The starting design is a 77-residue minibinder that lays two helices across a mostly helical face of its target, a bacteriophage T5 Orf172 DNA-binding domain-containing protein from Nostocales.

Target: MSQFVYIVRSGETNRYKIGMTKNIYQRFKKLQGTDAPYYINSIHHIKVINSRVIEKYLHNKYKSYQVKGEWFELNENLVKSVVKDMDFQGILQLAAELSIEELLELQMELIKLCHSKIAQTSEIHC

Starting design: MSEREMLEEDLFGTRILKEAYTEVHDKFKARLARLEREGAPKREIRRTEFRVEIMGALVRLKMNEEEDILKMLAALN

Predicted starting complex, target first:
Amino acid sequence: MSQFVYIVRSGETNRYKIGMTKNIYQRFKKLQGTDAPYYINSIHHIKVINSRVIEKYLHNKYKSYQVKGEWFELNENLVKSVVKDMDFQGILQLAAELSIEELLELQMELIKLCHSKIAQTSEIHC
Amino acid sequence: MSEREMLEEDLFGTRILKEAYTEVHDKFKARLARLEREGAPKREIRRTEFRVEIMGALVRLKMNEEEDILKMLAALN
């Protein structure tokens, strides 16, 4: 069963909730109905295997910005940092589940495409 | 090498990786859609979903790097 980690914004404020759920769309619908007079903007979410581990990591790393419960006061740079951390933690968790053969397939596809794009650019004469 | 020239070289490399990751991401999204239509085994679908999520995150990471480099280049003016 897939799990999700998300960050949402309360209206136009600098208040963001970092949470987890098993059903991302039901969670957003519920947040919209219960949390505040402001609408809720979805900033980012990731689909992972163990959302609790990643949510706990994020809450601990950003603890000094925590206002109340799972809500944080974040500026634009900190939001970008949270989103980057979410993506990186998601990659690590999902990649750990792939076989060495599956990881090598990804690597080989990327190498072939990078070589092709570099050769194409050199032929155009930069 | 000037700071501008170094940033422009980094931008070129970042864009190459972003484009490559995007193409691989699109490849696995198409594979996932095909596997779902064909009713492939759940394990094969799930492992393909992992690849899609991994590549999507890698694309976002490179997009963020590109944005940061462009901001640094703009600040040199």
């Amino acid at each position: 069963m897939s799990q999700f980690v998300y960050i949402v914004r309360s209206g136009e404020t600098n208040r963001y909730k970092i949470g987890m759920t098993k059903n991302i769309y039901q969670r957003f619908k519920k947040l919209q109905g219960t949390d505040a007079p402001y609408y809720i903007n979805s900033i980012h979410h990731i689909k992972v295997i163990n959302s609790r581990v990643i949510e706990k990591y994020l809450h601990n790393k950003y603890k000094s910005y925590q206002v109340k419960g799972e809500w944080f006061e974040l500026n634009e740079n900190l939001v970008k940092s949270v989103v980057k951390d979410m993506d990186f933690q998601g990659i690590l968790q999902l990649a750990a589940e792939l076989s060495i053969e599956e990881l090598l397939e990804l690597q080989m596809e990327l190498i072939k495409l990078c070589h092709s794009k570099i050769a194409q650019t050199s032929e155009i004469h930069c | 090498m000037s700071e501008r020239e170094m940033l422009e070289e980094d931008l070129f490399g970042t864009r190459i990786l972003k484009e490559a990751y995007t193409e691989v991401h699109d490849k696995f999204k198409a594979r996932l859609a095909r596997l779902e239509r064909e009713g492939a085994p759940k394990r094969e679908i799930r492992r393909t979903e992992f690849r899609v999520e991994i590549m999507g995150a890698l694309v976002r990471l490179k997009m963020n790097e590109e944005e940061d480099i462009l901001k640094m280049l703009a600040a040199l003016n």

The binder's first helix follows the target from L106 to T121. Its second covers the target's hydrophobic I91, L94 and L98, with salt bridges on either side. All structures here are computer models, and all effects on binding are predicted from them rather than measured.

## Trial 1: Added aromatics

What does I16W/E19Y/E67Y do? The binder's I16 rests on the target's C114 and K117, E19 forms a salt bridge with K117, and E67 has no steady partner.

Affinity is expected to stay about level, so the starting design remains the current lead. W16 keeps the same neighbors, while the tyrosines only graze the target.

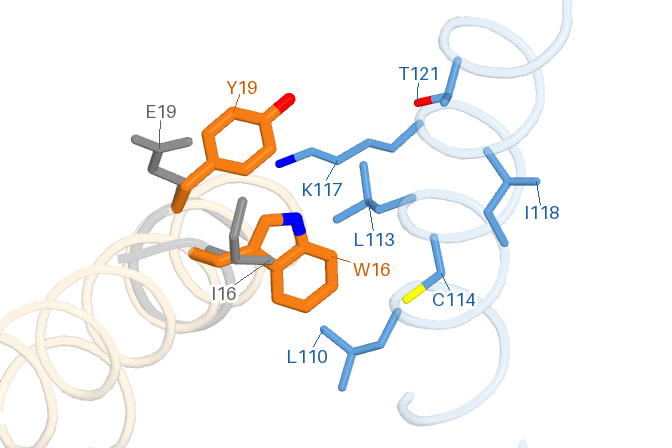
I16W and E19Y near target C114 and K117, with old side chains gray, new ones orange and target residues blue. Only one of the repeated predictions is pictured each time, with dashes for its possible hydrogen bonds; the description keeps to bonds found in a majority of the models.

## Trial 2: Both helices

How does I16T/R47G/I54H fare? Besides I16, it replaces the binder's R47, which pairs with the target's E102, and I54, which sits against target L94 and A95.

It is expected to reduce affinity sharply, and no reliable binding arrangement emerges. A polar histidine may suit the hydrophobic patch poorly, and glycine may loosen the helix.

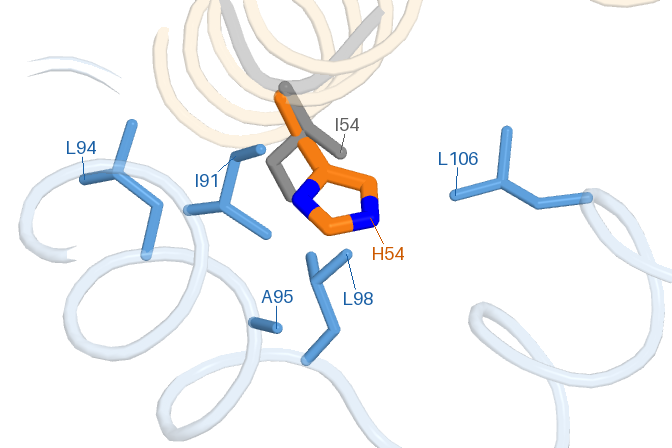
I54H, laid onto the earlier design's pose, beside target I91, L94 and A95.

## Trial 3: Position 47

What about R47A alone? The binder's arginine makes a salt bridge to the target's E102 and a hydrogen bond to the backbone of target E97.

The mutation is expected to enhance affinity, and this design becomes the current lead. A47 hardly reaches the target, but the binder's R43 now pairs with E102. That substitution of partners, along with alanine's preference for helices, may explain the gain.

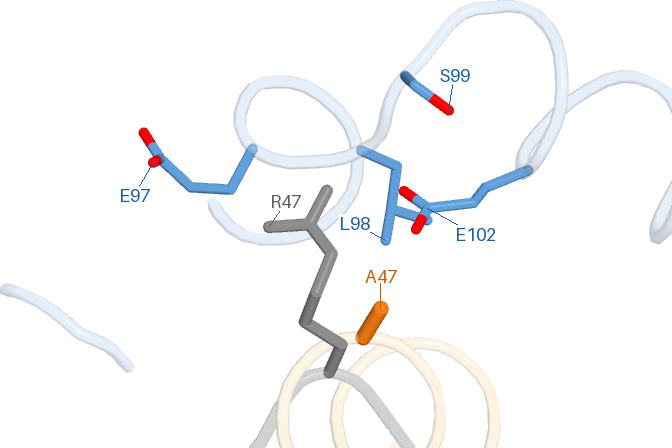
R47A near target E97, L98 and E102.

## Trial 4: A charge reversal

What follows from E53R, where the binder's glutamate lies against the target's K47 and L94?

Little change in affinity is expected, and the current lead stays. R53 keeps both contacts and hydrogen-bonds to the backbone of K47, perhaps offsetting the repulsion between two positive charges.

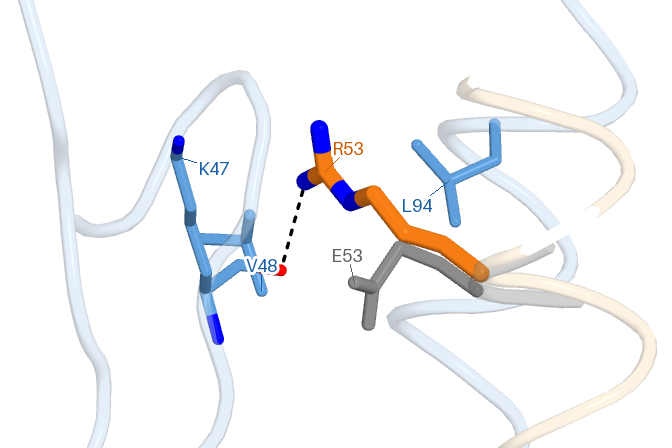
E53R beside target K47 and L94.

## Trial 5: Alanine, leucine and proline

How does L17A/A47L/E53P compare? The binder's L17 grazes target C114, A47 grazes L98 and E102, and E53 contacts K47 and L94.

A large reduction in affinity is expected. L47 reaches E102, but P53 retains only L94. Proline disrupts a helix's backbone hydrogen bonds, making it the likeliest cause, though it is not tested alone.

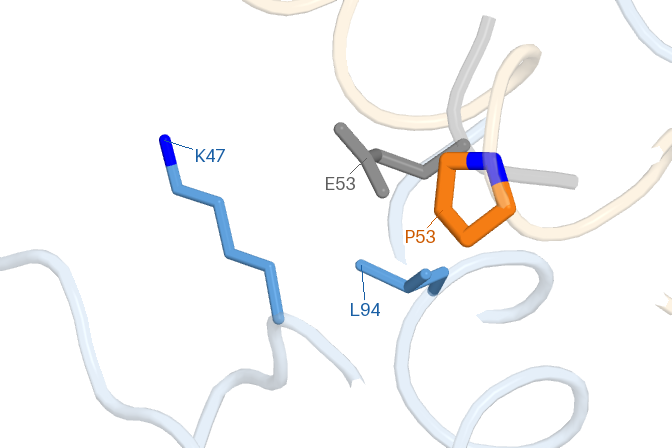
E53P with target K47 and L94.

## Trial 6: Positions 19, 47 and 60

What happens with E19D/A47I/R60F? The binder's E19 pairs with target K117, A47 makes little contact, and R60 lies on target H44 while pairing with D87.

Affinity is expected to fall steeply, and the model cannot place the binder with confidence. Phenylalanine cannot replace the salt bridge to D87, and aspartate and isoleucine both favor helices less than the residues they replace.

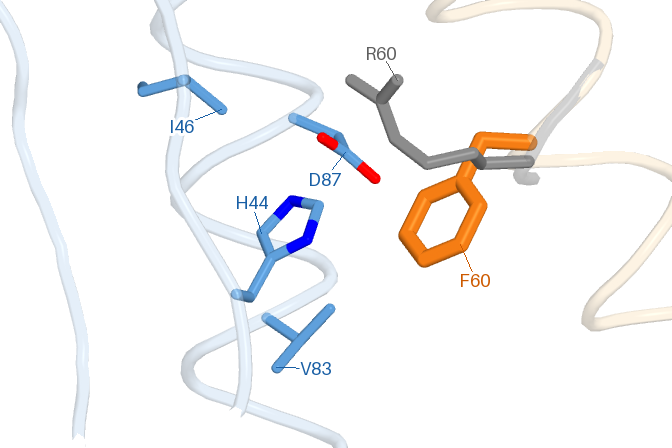
R60F, laid onto the earlier design's pose, near target H44 and D87.

## Trial 7: Position 61

Does L61M matter, given that the binder's leucine touches the target's K84, D87 and F88?

It is expected to leave affinity much the same, and is not kept. M61 trades K84 for I91, suggesting that either hydrophobic side chain can fill this space.

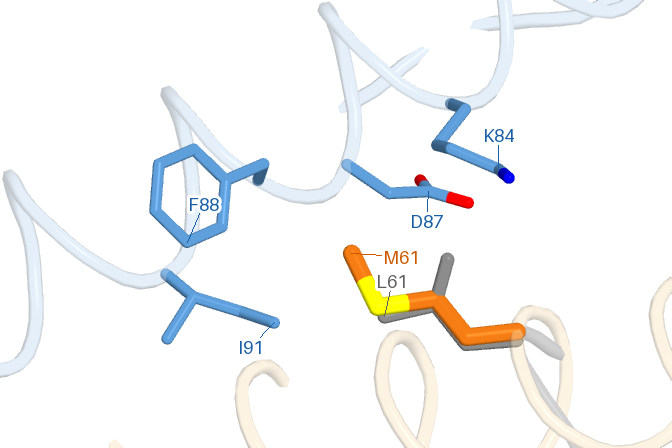
L61M among target K84, D87, F88 and I91.

## Trial 8: Positions 19, 50 and 61

Where does E19Q/F50L/L61E lead? Along with the binder's E19 and L61, it changes F50, whose ring contacts the target's I49, L94, E97 and L98.

This combination is expected to reduce affinity. Q19 touches K117 without a salt bridge, L50 misses I49, and E61 has no steady contact, plausibly because the target's acidic D87 repels it.

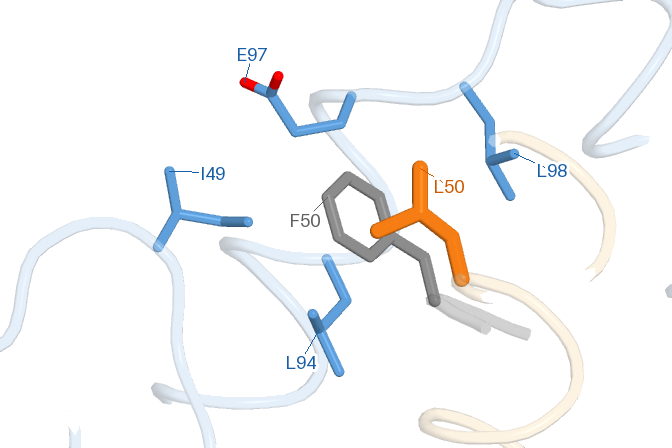
F50L with target I49, L94, E97 and L98.

## Trial 9: Two phenylalanines

What comes of L58F/R60F? The binder's L58 rests on target I91, and R60 contacts H44 and D87.

Expected affinity drops greatly, with no dependable model of the complex. Both trials containing R60F end this way, which suggests that the D87 salt bridge matters, although crowding by F58 could also contribute.

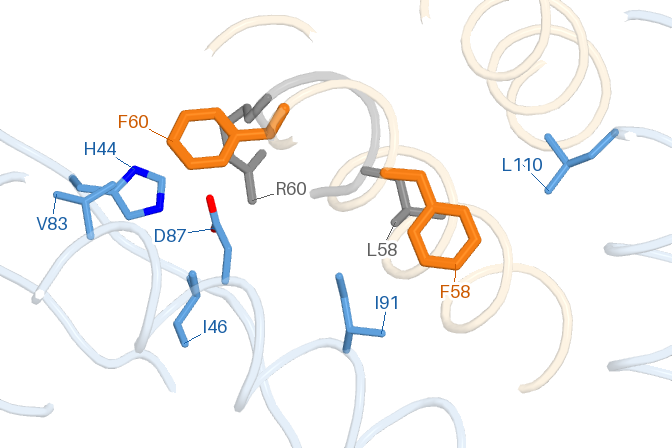
L58F and R60F, laid onto the earlier design's pose, near target H44, D87 and I91.

## Trial 10: Position 47 revisited

What is the effect of E9A/A47R/K62A? The binder's E9 and K62 lack steady target contacts, and A47 only brushes target L98 and E102.

No real shift in affinity is expected, so the current lead keeps A47. R47 regains its bonds to E97 and E102, while the binder's R43 loses E102. The arginines seem to substitute for each other, though the contacts do not explain why the earlier gain survives.

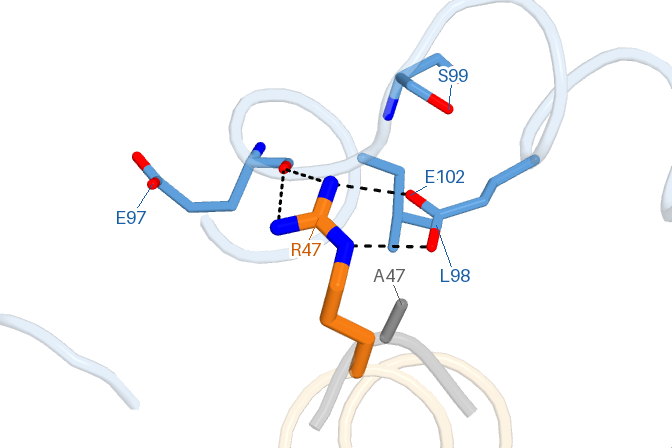
A47R near target E97 and E102.

## Trial 11: Position 50

How does F50I affect the site where the binder's ring meets target I49, L94, E97 and L98?

Expected affinity holds roughly steady, and the current lead is unchanged. I50 loses I49 but keeps the other three, so an aromatic ring appears dispensable.

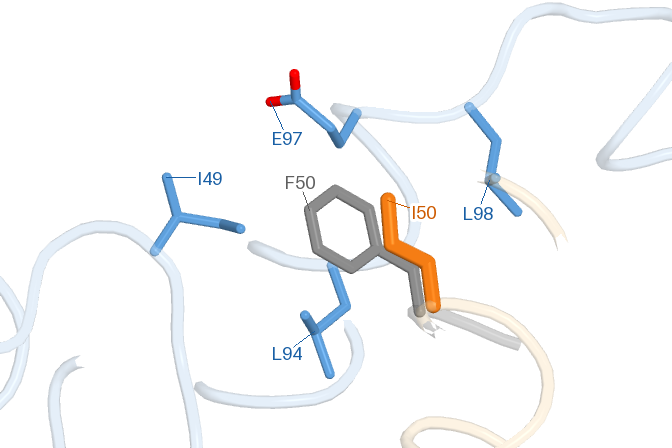
F50I with target I49, L94, E97 and L98.

## Trial 12: Positions 50 and 53

And F50L/E53M, which replaces that same ring and the binder glutamate lying on target K47 and L94?

The pair is expected to reduce affinity. M53 keeps both neighbors, and L50 touches the same residues as I50 did, so the contacts offer no clear explanation. Both designs with F50L lose ground, but neither isolates it.

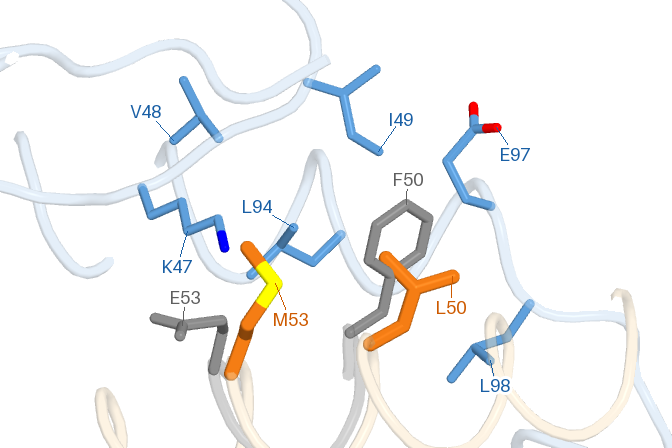
F50L and E53M near target K47, I49, L94 and L98.

## Trial 13: Positions 53 and 57

What does E53Y/A57L bring? The binder's E53 lies on target K47 and L94, and A57 sits against D87 and I91.

It is expected to reduce affinity severely, and the binder's placement becomes uncertain. Position 53 has already accepted a long arginine, so leucine crowding the space at 57 is a plausible cause, though tyrosine may also fit badly.

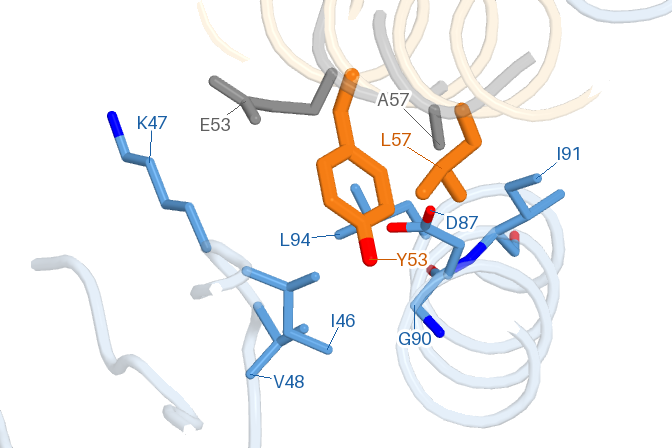
E53Y and A57L, laid onto the earlier design's pose, near target K47, D87, I91 and L94.

## Trial 14: Along the first helix

How does A20T/V24L perform? The binder's A20 touches target L113 and K117, and V24 touches E109, L110 and L113.

Together they are expected to enhance affinity, giving a new current lead. Both keep their partners, so slightly larger side chains probably fill the space around L113 more fully. Their separate shares are unknown.

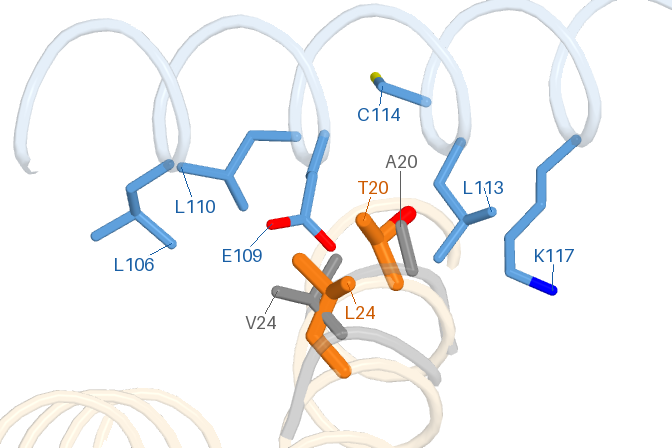
A20T and V24L against target E109, L110, L113 and K117.

## Trial 15: Positions 24, 28 and 49

What changes with L24Y/F28M/E49R? The binder's L24 contacts target E109, L110 and L113, F28 contacts L106 and E109, and E49 grazes M1.

Affinity is expected to be comparable, and the mutations are set aside. Y24 adds L106 and a hydrogen bond to E109, while M28 barely reaches the target and R49 has no steady partner. Gains and losses may cancel.

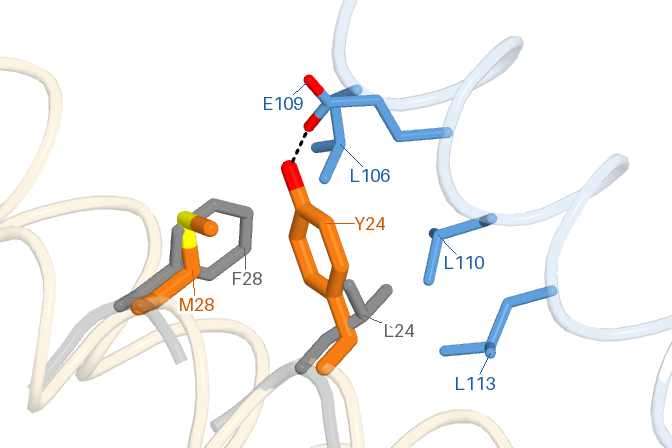
L24Y and F28M near target L106, E109, L110 and L113.

## Trial 16: Positions 16 and 21

What results from I16D/Y21M, with the binder's I16 now resting on target K117 and Y21 on L110?

Reduced affinity is expected. M21 keeps L110, but D16 only skims K117, and the binder's F12 loses target T121. Since the design with W16 held level, this spot may prefer a nonpolar surface to a short acid.

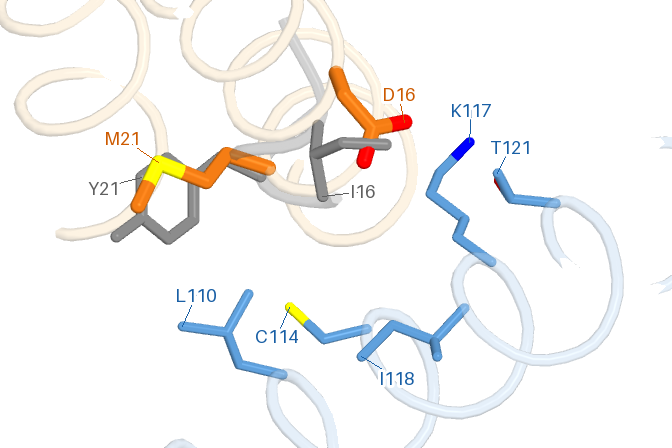
I16D and Y21M near target L110, K117 and T121.

## Trial 17: Positions 19, 55 and 64

How does E19A/M55L/N64A turn out? The binder's E19 now touches target K117 without a salt bridge, M55 lies on L106, and N64 has no steady contact.

The trio is expected to enhance affinity and becomes the current lead. A19 and L55 keep their partners, A64 brushes target K84, and the binder's T20 gains L110. Steadier helices and snugger packing may both contribute.

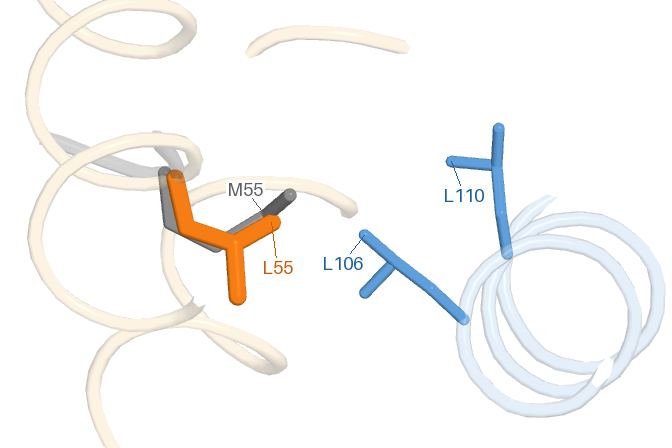
M55L beside target L106 and L110.

## The resulting design

The best design overall carries E19A/A20T/V24L/R47A/M55L/N64A. It is expected to bind far more tightly than the start, and its modelled interface is confident.

Final design: MSEREMLEEDLFGTRILKATYTELHDKFKARLARLEREGAPKREIRATEFRVEILGALVRLKMAEEEDILKMLAALN

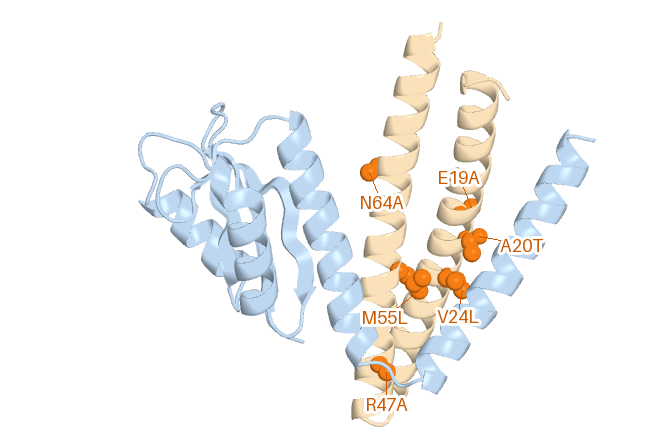
The final complex, with the target pale blue, the binder pale orange and side chains that differ from the start as orange spheres.

## What this target wants

The predictions favor close, largely hydrophobic packing from both binder helices. On the first, I16, T20, Y21, L24 and F28 cover the target from L106 to I118, with room for modest growth at 20 and 24. On the second, F50, I54, L55, L58 and L61 cover the target's F88 to L106 region, and A57 is probably best left small. Isoleucine can serve at binder position 50 and methionine at 61.

The favored designs also set arginines against the target's acids: binder R60 with D87, R43 with E102, and R31 and R51 with E105. Binder positions 19 and 47 need no charge and do well as alanine.

The predictions argue against proline or glycine within the second helix, polar or acidic residues at binder positions 16, 54 and 61, leucine at 50, extra bulk at 57 or 58, and phenylalanine at 60. Each of these cautions is an inference from mutations made in combination.